Start with one phenylalanine. It sits in the short helix near the front of an LSM domain-containing protein from Hexamita inflata, with its aromatic ring turned toward the binder. LSM domains are best known as RNA-binding folds. The binder is a nanobody, a single antibody domain, numbered here simply by position along its chain. All the structures, and all the gains and losses in binding, were computed; none was measured.

Target: MKLLSFLQGLKNQRVKIELKSHYVIEGTVSNVDAYMNVFLLNATIFNNGNELQKVDTIAIRGSTIADVQFSDDFNVDLYLSKAYSKEQAKQK

Starting nanobody: DVQLVESGGGLVQPGGSLRLSCAASESIFGDTLMAWYRQGPGEQRELVAVISDEGITFYADSVKGRFTISRDNAKNMVYLLMSNLRPEDTAVYYCNRDGDGPWGQGTQVTVSS

In silico complex, binder last:
């Protein structure tokens, strides 16, 4: 499965995104576009464990992401199953 | 077909550490996500961690800060370093590339005093 498809499956999930710069941004994924921009709603920005600010929306470029913490109720198996089935149908 | 073999499980005390390994029978790791899953007694299989071919990592909330996923594409290996283990981490751990079957036998991790 491609990284873009996995990120798009996080839509509507509350996540914590750690950037390569070590900033952490916690928010709800509203969209992931074709350029791997991750859009968060109701986001809080942290540096060194300290809250810097809260914003209603923020866009994060995928290339700046180091890791992502997703909620335990994220149903990745269902999403991957759909993506795999669609890819197989396209090839046949 | 490619086979994935999990190893490194065992019995540990709470607060302990284990490193799980996932070996592939062929070189398959290039452009794929690799993941660790676990299934506890009477539970559904759940995603634990994912790593992209570019090294971007994803973690379930319950394991973030305690588990580290890594990969070695040259050796066809994926690892899961588990620290500060808790009884609720007790499960059979599986690695998988697509999140879909077939699944290997997995490796049992038991955290008990």
């Amino acid at each position: 499965m491609k990284l873009l498809s996995f990120l798009q499956g996080l839509k509507n999930q509350r996540v914590k995104i750690e950037l390569k710069s070590h900033y952490v941004i916690e928010g709800t994924v509203s969209n992931v576009d074709a350029y791997m921009n991750v859009f968060l709603l109701n986001a809080t920005i942290f540096n060194n464990g300290n809250e810097l600010q809260k914003v209603d929306t923020i866009a994060i470029r995928g290339s700046t992401i180091a890791d992502v913490q997703f909620s335990d109720d994220f149903n990745v198996d269902l999403y991957l199953s759909k993506a795999y089935s669609k890819e197989q149908a396209k090839q046949k | 077909d490619v086979q994935l073999v999990e190893s490194g499980g065992g019995l540990v005390q709470p607060g302990g550490s284990l490193r799980l390994s996932c070996a592939a029978s062929e070189s398959i790791f290039g452009d794929t996500l690799m993941a660790w899953y676990r299934q506890g007694p009477g539970e559904q299989r759940e995603l634990v961690a994912v790593i992209s071919d570019e090294g971007i990592t994803f973690y379930a909330d319950s394991v973030k800060g305690r588990f580290t996923i890594s990969r070695d594409n040259a050796k066809n290996m994926v690892y899961l370093l588990m620290s500060n283990l808790r009884p609720e981490d007790t499960a059979v751990y599986y690695c998988n590339r697509d999140g879909d079957g077939p699944w290997g036998q997995g490796t049992q991790v038991t955290v008990s005093s």

That phenylalanine is the target's F6. In the starting model the binder surrounded it with L33 from CDR1, V50 and F58 from CDR2, and L47 from the framework. Beside this greasy patch ran a target strand, A66 to F70, which the binder's T57 and Y59 paired with, backbone to backbone. At the edge lay charge: the binder's K64 met the target's D67. So the site offered grease, a strand edge and an acid.

## Design 1: L33->P / I56->M

L33, in CDR1, packed against the target's M1, K2, L3 and F6. I56, in CDR2, made only light contact around L3 and I65. The L33->P / I56->M variant's affinity probably sank far below the parent's. The model settled on no reliable placement, so there were no new contacts to read. Proline is rigid and smaller than leucine, which may have upset CDR1, but this pair alone could not say which substitution mattered.

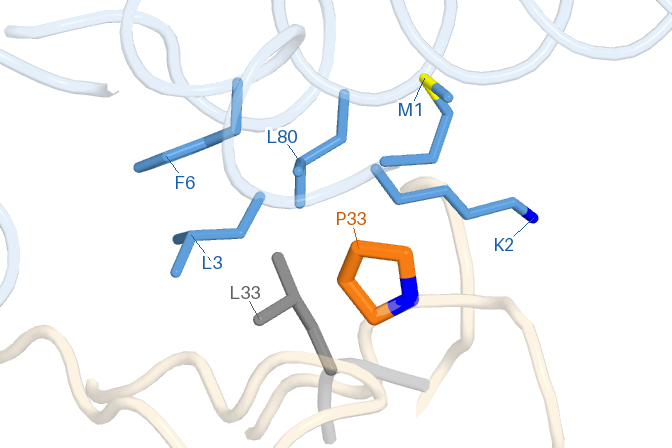
Close-up of L33->P near the target's M1, K2, L3, F6 and L80, with the old side chain in gray, the new one in orange and the target in blue. In every panel, a dashed line is a polar contact in that particular model; a bond that most other predictions lack is treated as absent in the text.

## Design 2: I56->M / T57->V

The parent was still the starting nanobody. I56 was tried as methionine again, this time beside a change at T57, whose backbone paired with the target's A66 and V68. Owing to I56->M / T57->V, the complex was predicted to strengthen. M56 now packed on L3 and I65, while V57 kept the strand pairing and touched D67. Methionine's longer, flexible side chain probably reached the grease better. Both substitutions were carried forward.

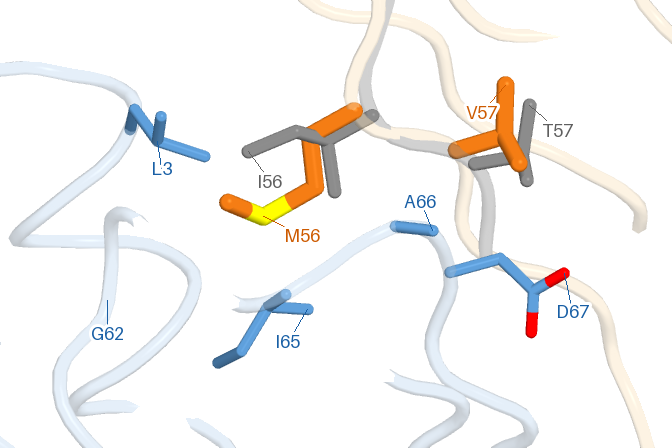
Close-up of T57->V and I56->M with the target's L3, G62, I65, A66 and D67.

## Design 3: L33->I / D98->E

L33 lay against the target's K2, L3 and F6; D98, in CDR3, only grazed Y79. L33->I / D98->E was expected to weaken binding badly. No dependable pose emerged. D98->E kept its charge, and isoleucine is as greasy as leucine but branches closer to the backbone, so shape may have been the trouble at 33. The pair left that unproven.

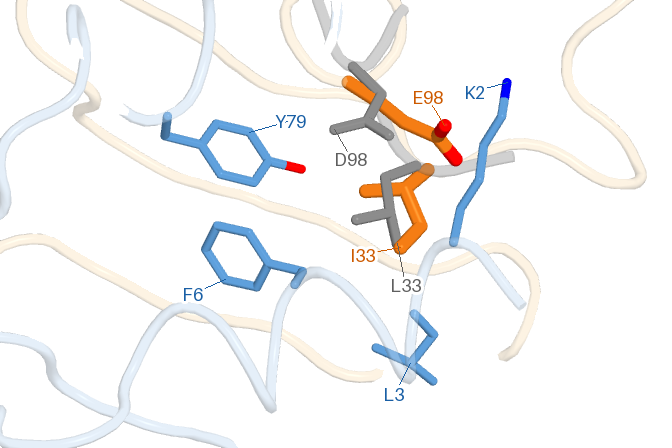
Close-up of L33->I and D98->E laid onto the earlier design's pose, with the target's K2, L3, F6 and Y79.

## Design 4: M56->W / Y59->F

M56 packed on the target's L3 and I65, and Y59 paired through its backbone with V68 and F70. The M56->W / Y59->F variant's affinity probably fell far below the parent's. The interface could not be modelled with any confidence. Tryptophan may simply have been too bulky for the space methionine filled, though losing tyrosine's hydroxyl could not be ruled out.

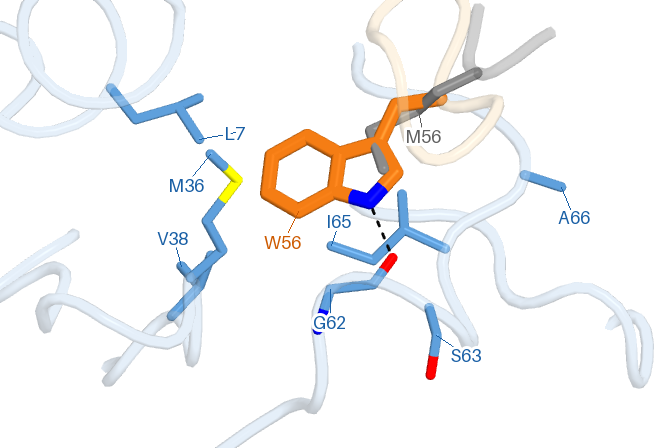
Close-up of M56->W with the target's L7, M36, V38, G62, S63, I65 and A66.

## Design 5: D98->S / D100->E

Both residues sat in CDR3. D98 brushed Y79, and D100 lay near the target's E87, acid facing acid. Owing to D98->S / D100->E, the complex was predicted to weaken severely. Again the model found no trustworthy arrangement. Glutamate kept the unfavorable charge at 100, but the parent had tolerated that already, so the contacts don't explain so large a drop.

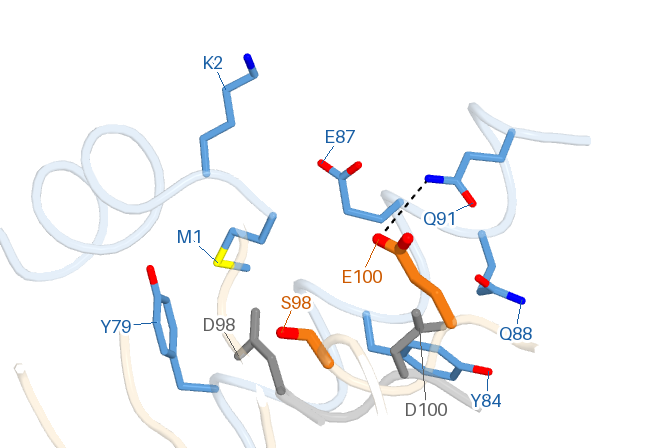
Close-up of D100->E and D98->S with the target's M1, K2, Y79, Y84, E87, Q88 and Q91.

## Design 6: D31->E / T32->I

In CDR1, D31 lightly touched the target's M1, K2 and L3, while T32 had no lasting contact. D31->E / T32->I was expected to weaken binding greatly. The pose dissolved into uncertainty. The charge at 31 was unchanged, and the contacts give no clear reason for the loss.

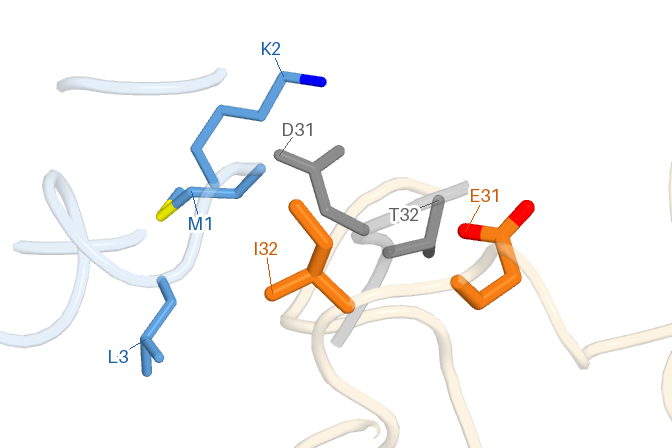
Close-up of T32->I and D31->E with the target's M1, K2 and L3.

## Design 7: D31->G / S52->L / Y59->F

D31 again sat near M1, K2 and L3; S52, in CDR2, packed on L3; Y59 held the strand through its backbone. The D31->G / S52->L / Y59->F variant's affinity probably dropped far below the parent's. No placement could be relied on. Glycine removed a negative charge close to the target's K2, which may have contributed, but the substitutions can't be separated.

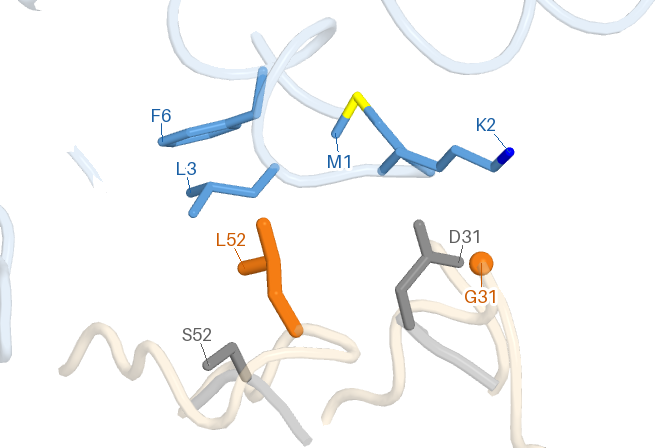
Close-up of S52->L and D31->G with the target's M1, K2, L3 and F6.

## Design 8: E54->D / M56->I / V57->R

E54 barely met L3, M56 packed on L3 and I65, and V57 paired with the strand while touching D67. Owing to E54->D / M56->I / V57->R, the complex was predicted to strengthen. R57 kept the backbone pairing and added a salt bridge to D67. I56 held only I65, and D54 touched nothing steadily. The likeliest gain was arginine's positive charge against the target's acid. D54, I56 and R57 all entered the new parent.

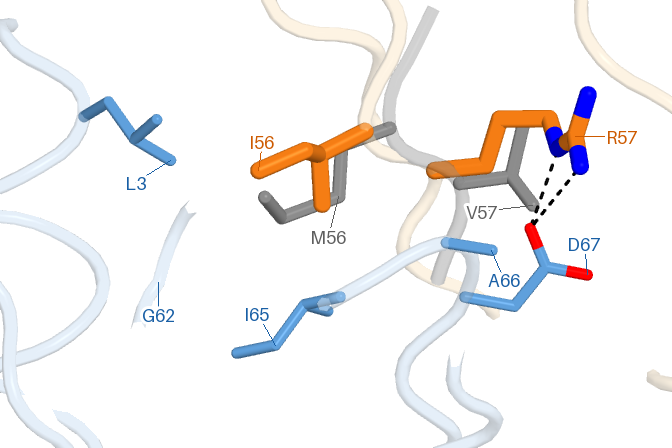
Close-up of V57->R and M56->I with the target's L3, G62, I65, A66 and D67.

## Design 9: I56->M / G99->L

I56 packed on I65 alone, and G99, in CDR3, had no steady partner. I56->M / G99->L was expected to improve binding. M56 now covered L3, L7 and I65, L99 lay on F6 and L80, and D31's side chain hydrogen-bonded to the backbone of K2. More buried grease is the probable reason. Both substitutions were kept.

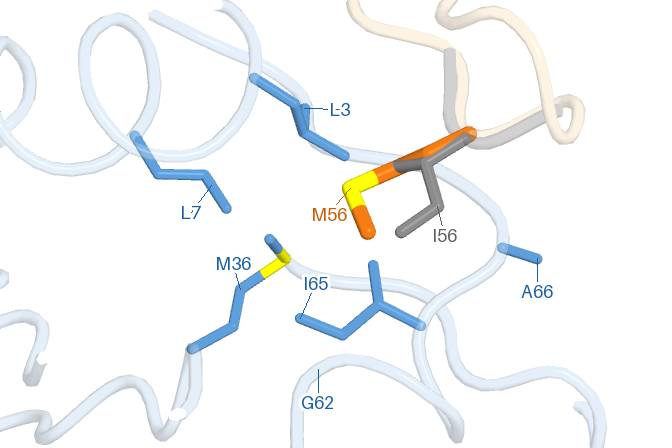
Close-up of I56->M with the target's L3, L7, M36, G62, I65 and A66.

## Design 10: S52->T / R57->F / Y59->R

S52 packed on L3, R57 bridged to D67, and Y59 paired with V68 and F70. The S52->T / R57->F / Y59->R variant's affinity probably sank far below the parent's. T52 still met L3, and both strand pairings survived. R59 took over the salt bridge to D67, yet M56 lost L7 and F58 lost L10. Moving the positive charge apparently did not make up for the disturbed packing.

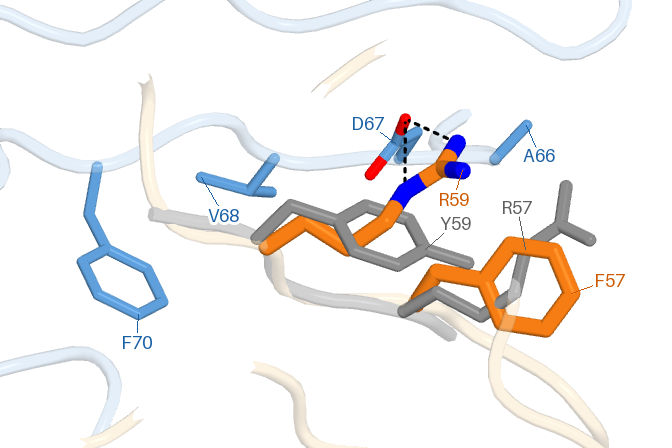
Close-up of R57->F and Y59->R with the target's A66, D67, V68 and F70.

## Design 11: S52->D / F58->L

S52 touched L3; F58 spread across L3, F6, L7, L10, V68 and F70. Owing to S52->D / F58->L, the complex was predicted to weaken heavily. L58 kept only F6, V68 and F70. D31 gained a salt bridge with K2 but lost its hydrogen bond there. Leucine, smaller and not aromatic, probably left part of the greasy surface uncovered.

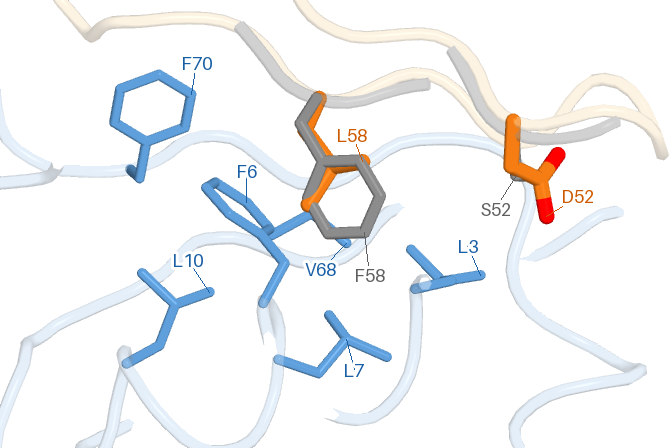
Close-up of F58->L and S52->D with the target's L3, F6, L7, L10, V68 and F70.

## Design 12: F58->I / Y59->L

F58 covered the same broad patch, and Y59 held V68 and F70 through its backbone. F58->I / Y59->L was expected to weaken binding strongly. L59 kept the strand pairing, but I58 reached only F6, V68 and F70, and L33 and V50 both let go of F6. The loss of phenylalanine's size is again the likely cause, with Y59->L not excluded.

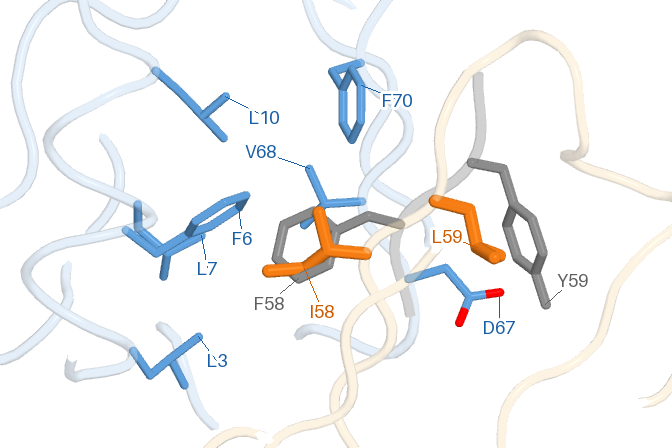
Close-up of F58->I and Y59->L with the target's L3, F6, L7, L10, D67, V68 and F70.

## Design 13: S52->F / R57->Y

S52 packed on L3, and R57 joined strand pairing to its salt bridge with D67. The S52->F / R57->Y variant's affinity probably ended far below the parent's. The model could not fix the binder in place. Tyrosine carries no positive charge to answer D67, one plausible reason, though the bulk of F52 may have mattered as much.

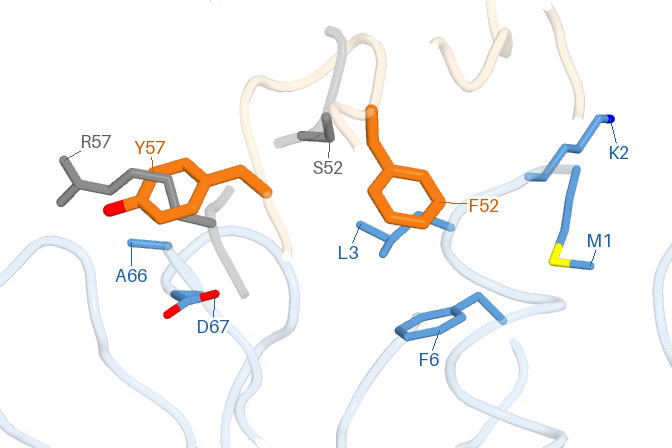
Close-up of R57->Y and S52->F with the target's M1, K2, L3, F6, A66 and D67.

## Design 14: M56->I / F58->Y / D100->V

M56 packed on L3, L7 and I65, F58 on its wide greasy patch, and D100 only skimmed Y84. Owing to M56->I / F58->Y / D100->V, the complex was predicted to weaken drastically. No firm pose came back. Tyrosine would bring a polar hydroxyl into greasy surroundings, a possible reason that this mixture can't confirm.

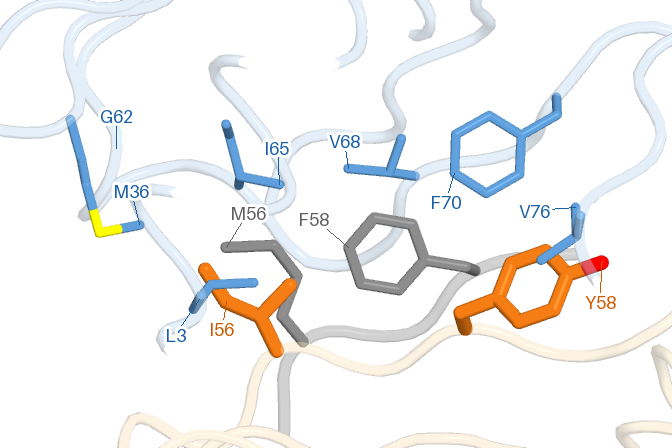
Close-up of F58->Y and M56->I with the target's L3, M36, G62, I65, V68, F70 and V76.

## Design 15: L33->N / S52->E / L99->Y

L33 packed on K2, L3 and F6, S52 on L3, and L99 on F6 and L80. L33->N / S52->E / L99->Y was expected to weaken binding severely. The modelled interface was too uncertain to interpret. Polar asparagine suits a greasy contact poorly, but all three positions faced the target and share the suspicion.

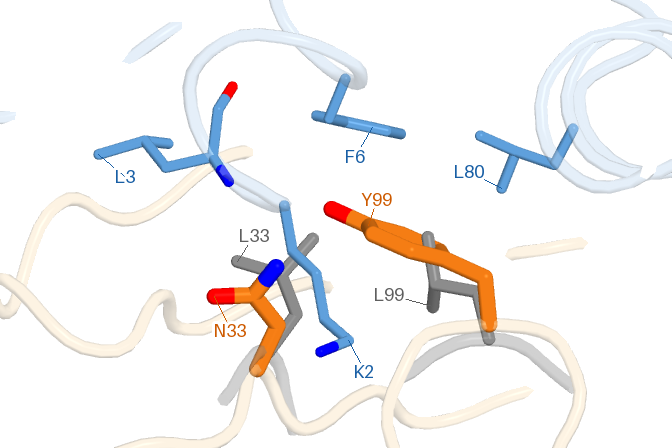
Close-up of L99->Y and L33->N laid onto the earlier design's pose, with the target's K2, L3, F6 and L80.

## Design 16: S52->I / F58->L

S52 touched L3, and F58 spanned L3, F6, L7, L10, V68 and F70. The S52->I / F58->L variant's affinity probably fell far below the parent's. I52 stayed on L3, but L58 once more held only F6, V68 and F70, M56 lost L3, and D31 lost its hydrogen bond to K2. The likely reason is leucine's smaller reach.

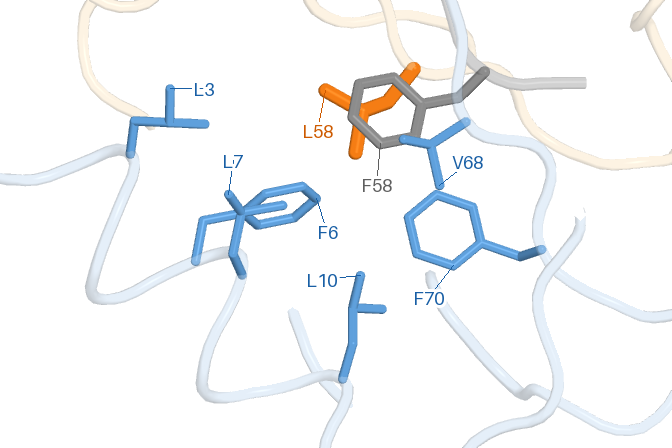
Close-up of F58->L with the target's L3, F6, L7, L10, V68 and F70.

## Where the series ended

The best design overall was the parent set by I56->M / G99->L. Against the starting nanobody it carried D54, M56, R57 and L99, and its binding was predicted to be far stronger.

Final nanobody: DVQLVESGGGLVQPGGSLRLSCAASESIFGDTLMAWYRQGPGEQRELVAVISDDGMRFYADSVKGRFTISRDNAKNMVYLLMSNLRPEDTAVYYCNRDLDGPWGQGTQVTVSS

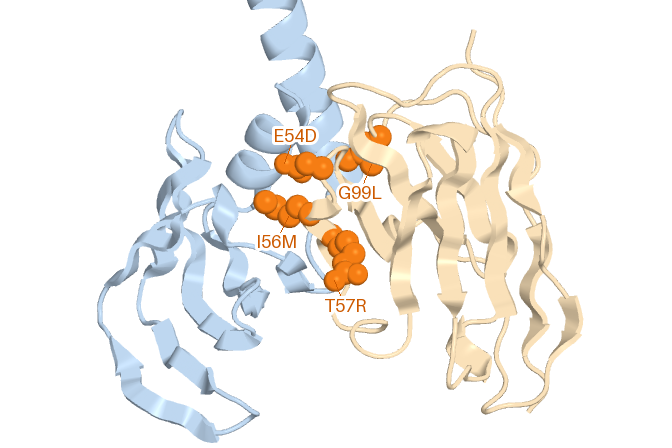
The whole final complex, target in pale blue and binder in pale orange, with the side chains that differ from the start as orange spheres.

## What this target wants

The predictions favor a greasy core around the target's F6. Position 58 wants a full phenylalanine: leucine, isoleucine and tyrosine all came in losing designs, always with company. Position 33 looks best as leucine, since proline, isoleucine and asparagine fared badly, also in combinations. Position 56 suits flexible methionine; isoleucine was tolerated once, beside R57, and tryptophan appeared only in a loss. At 99, leucine beats an idle glycine, as far as a paired change can show.

Along the strand, backbone pairing at 57 and 59 is needed but not sufficient, because it persisted in some weakened designs. Position 57 favors arginine facing D67, with K64 adding charge nearby. Tyrosine at 59 and small serine at 52 are safest left alone: every replacement tried there coincided with a loss, though never by itself. The same caution covers the acids at 31, 98 and 100, where the contacts explain less. D61 and S62, which hydrogen-bond to the target's Q69, F70 and D72, were never varied, so their importance is inferred from the model alone.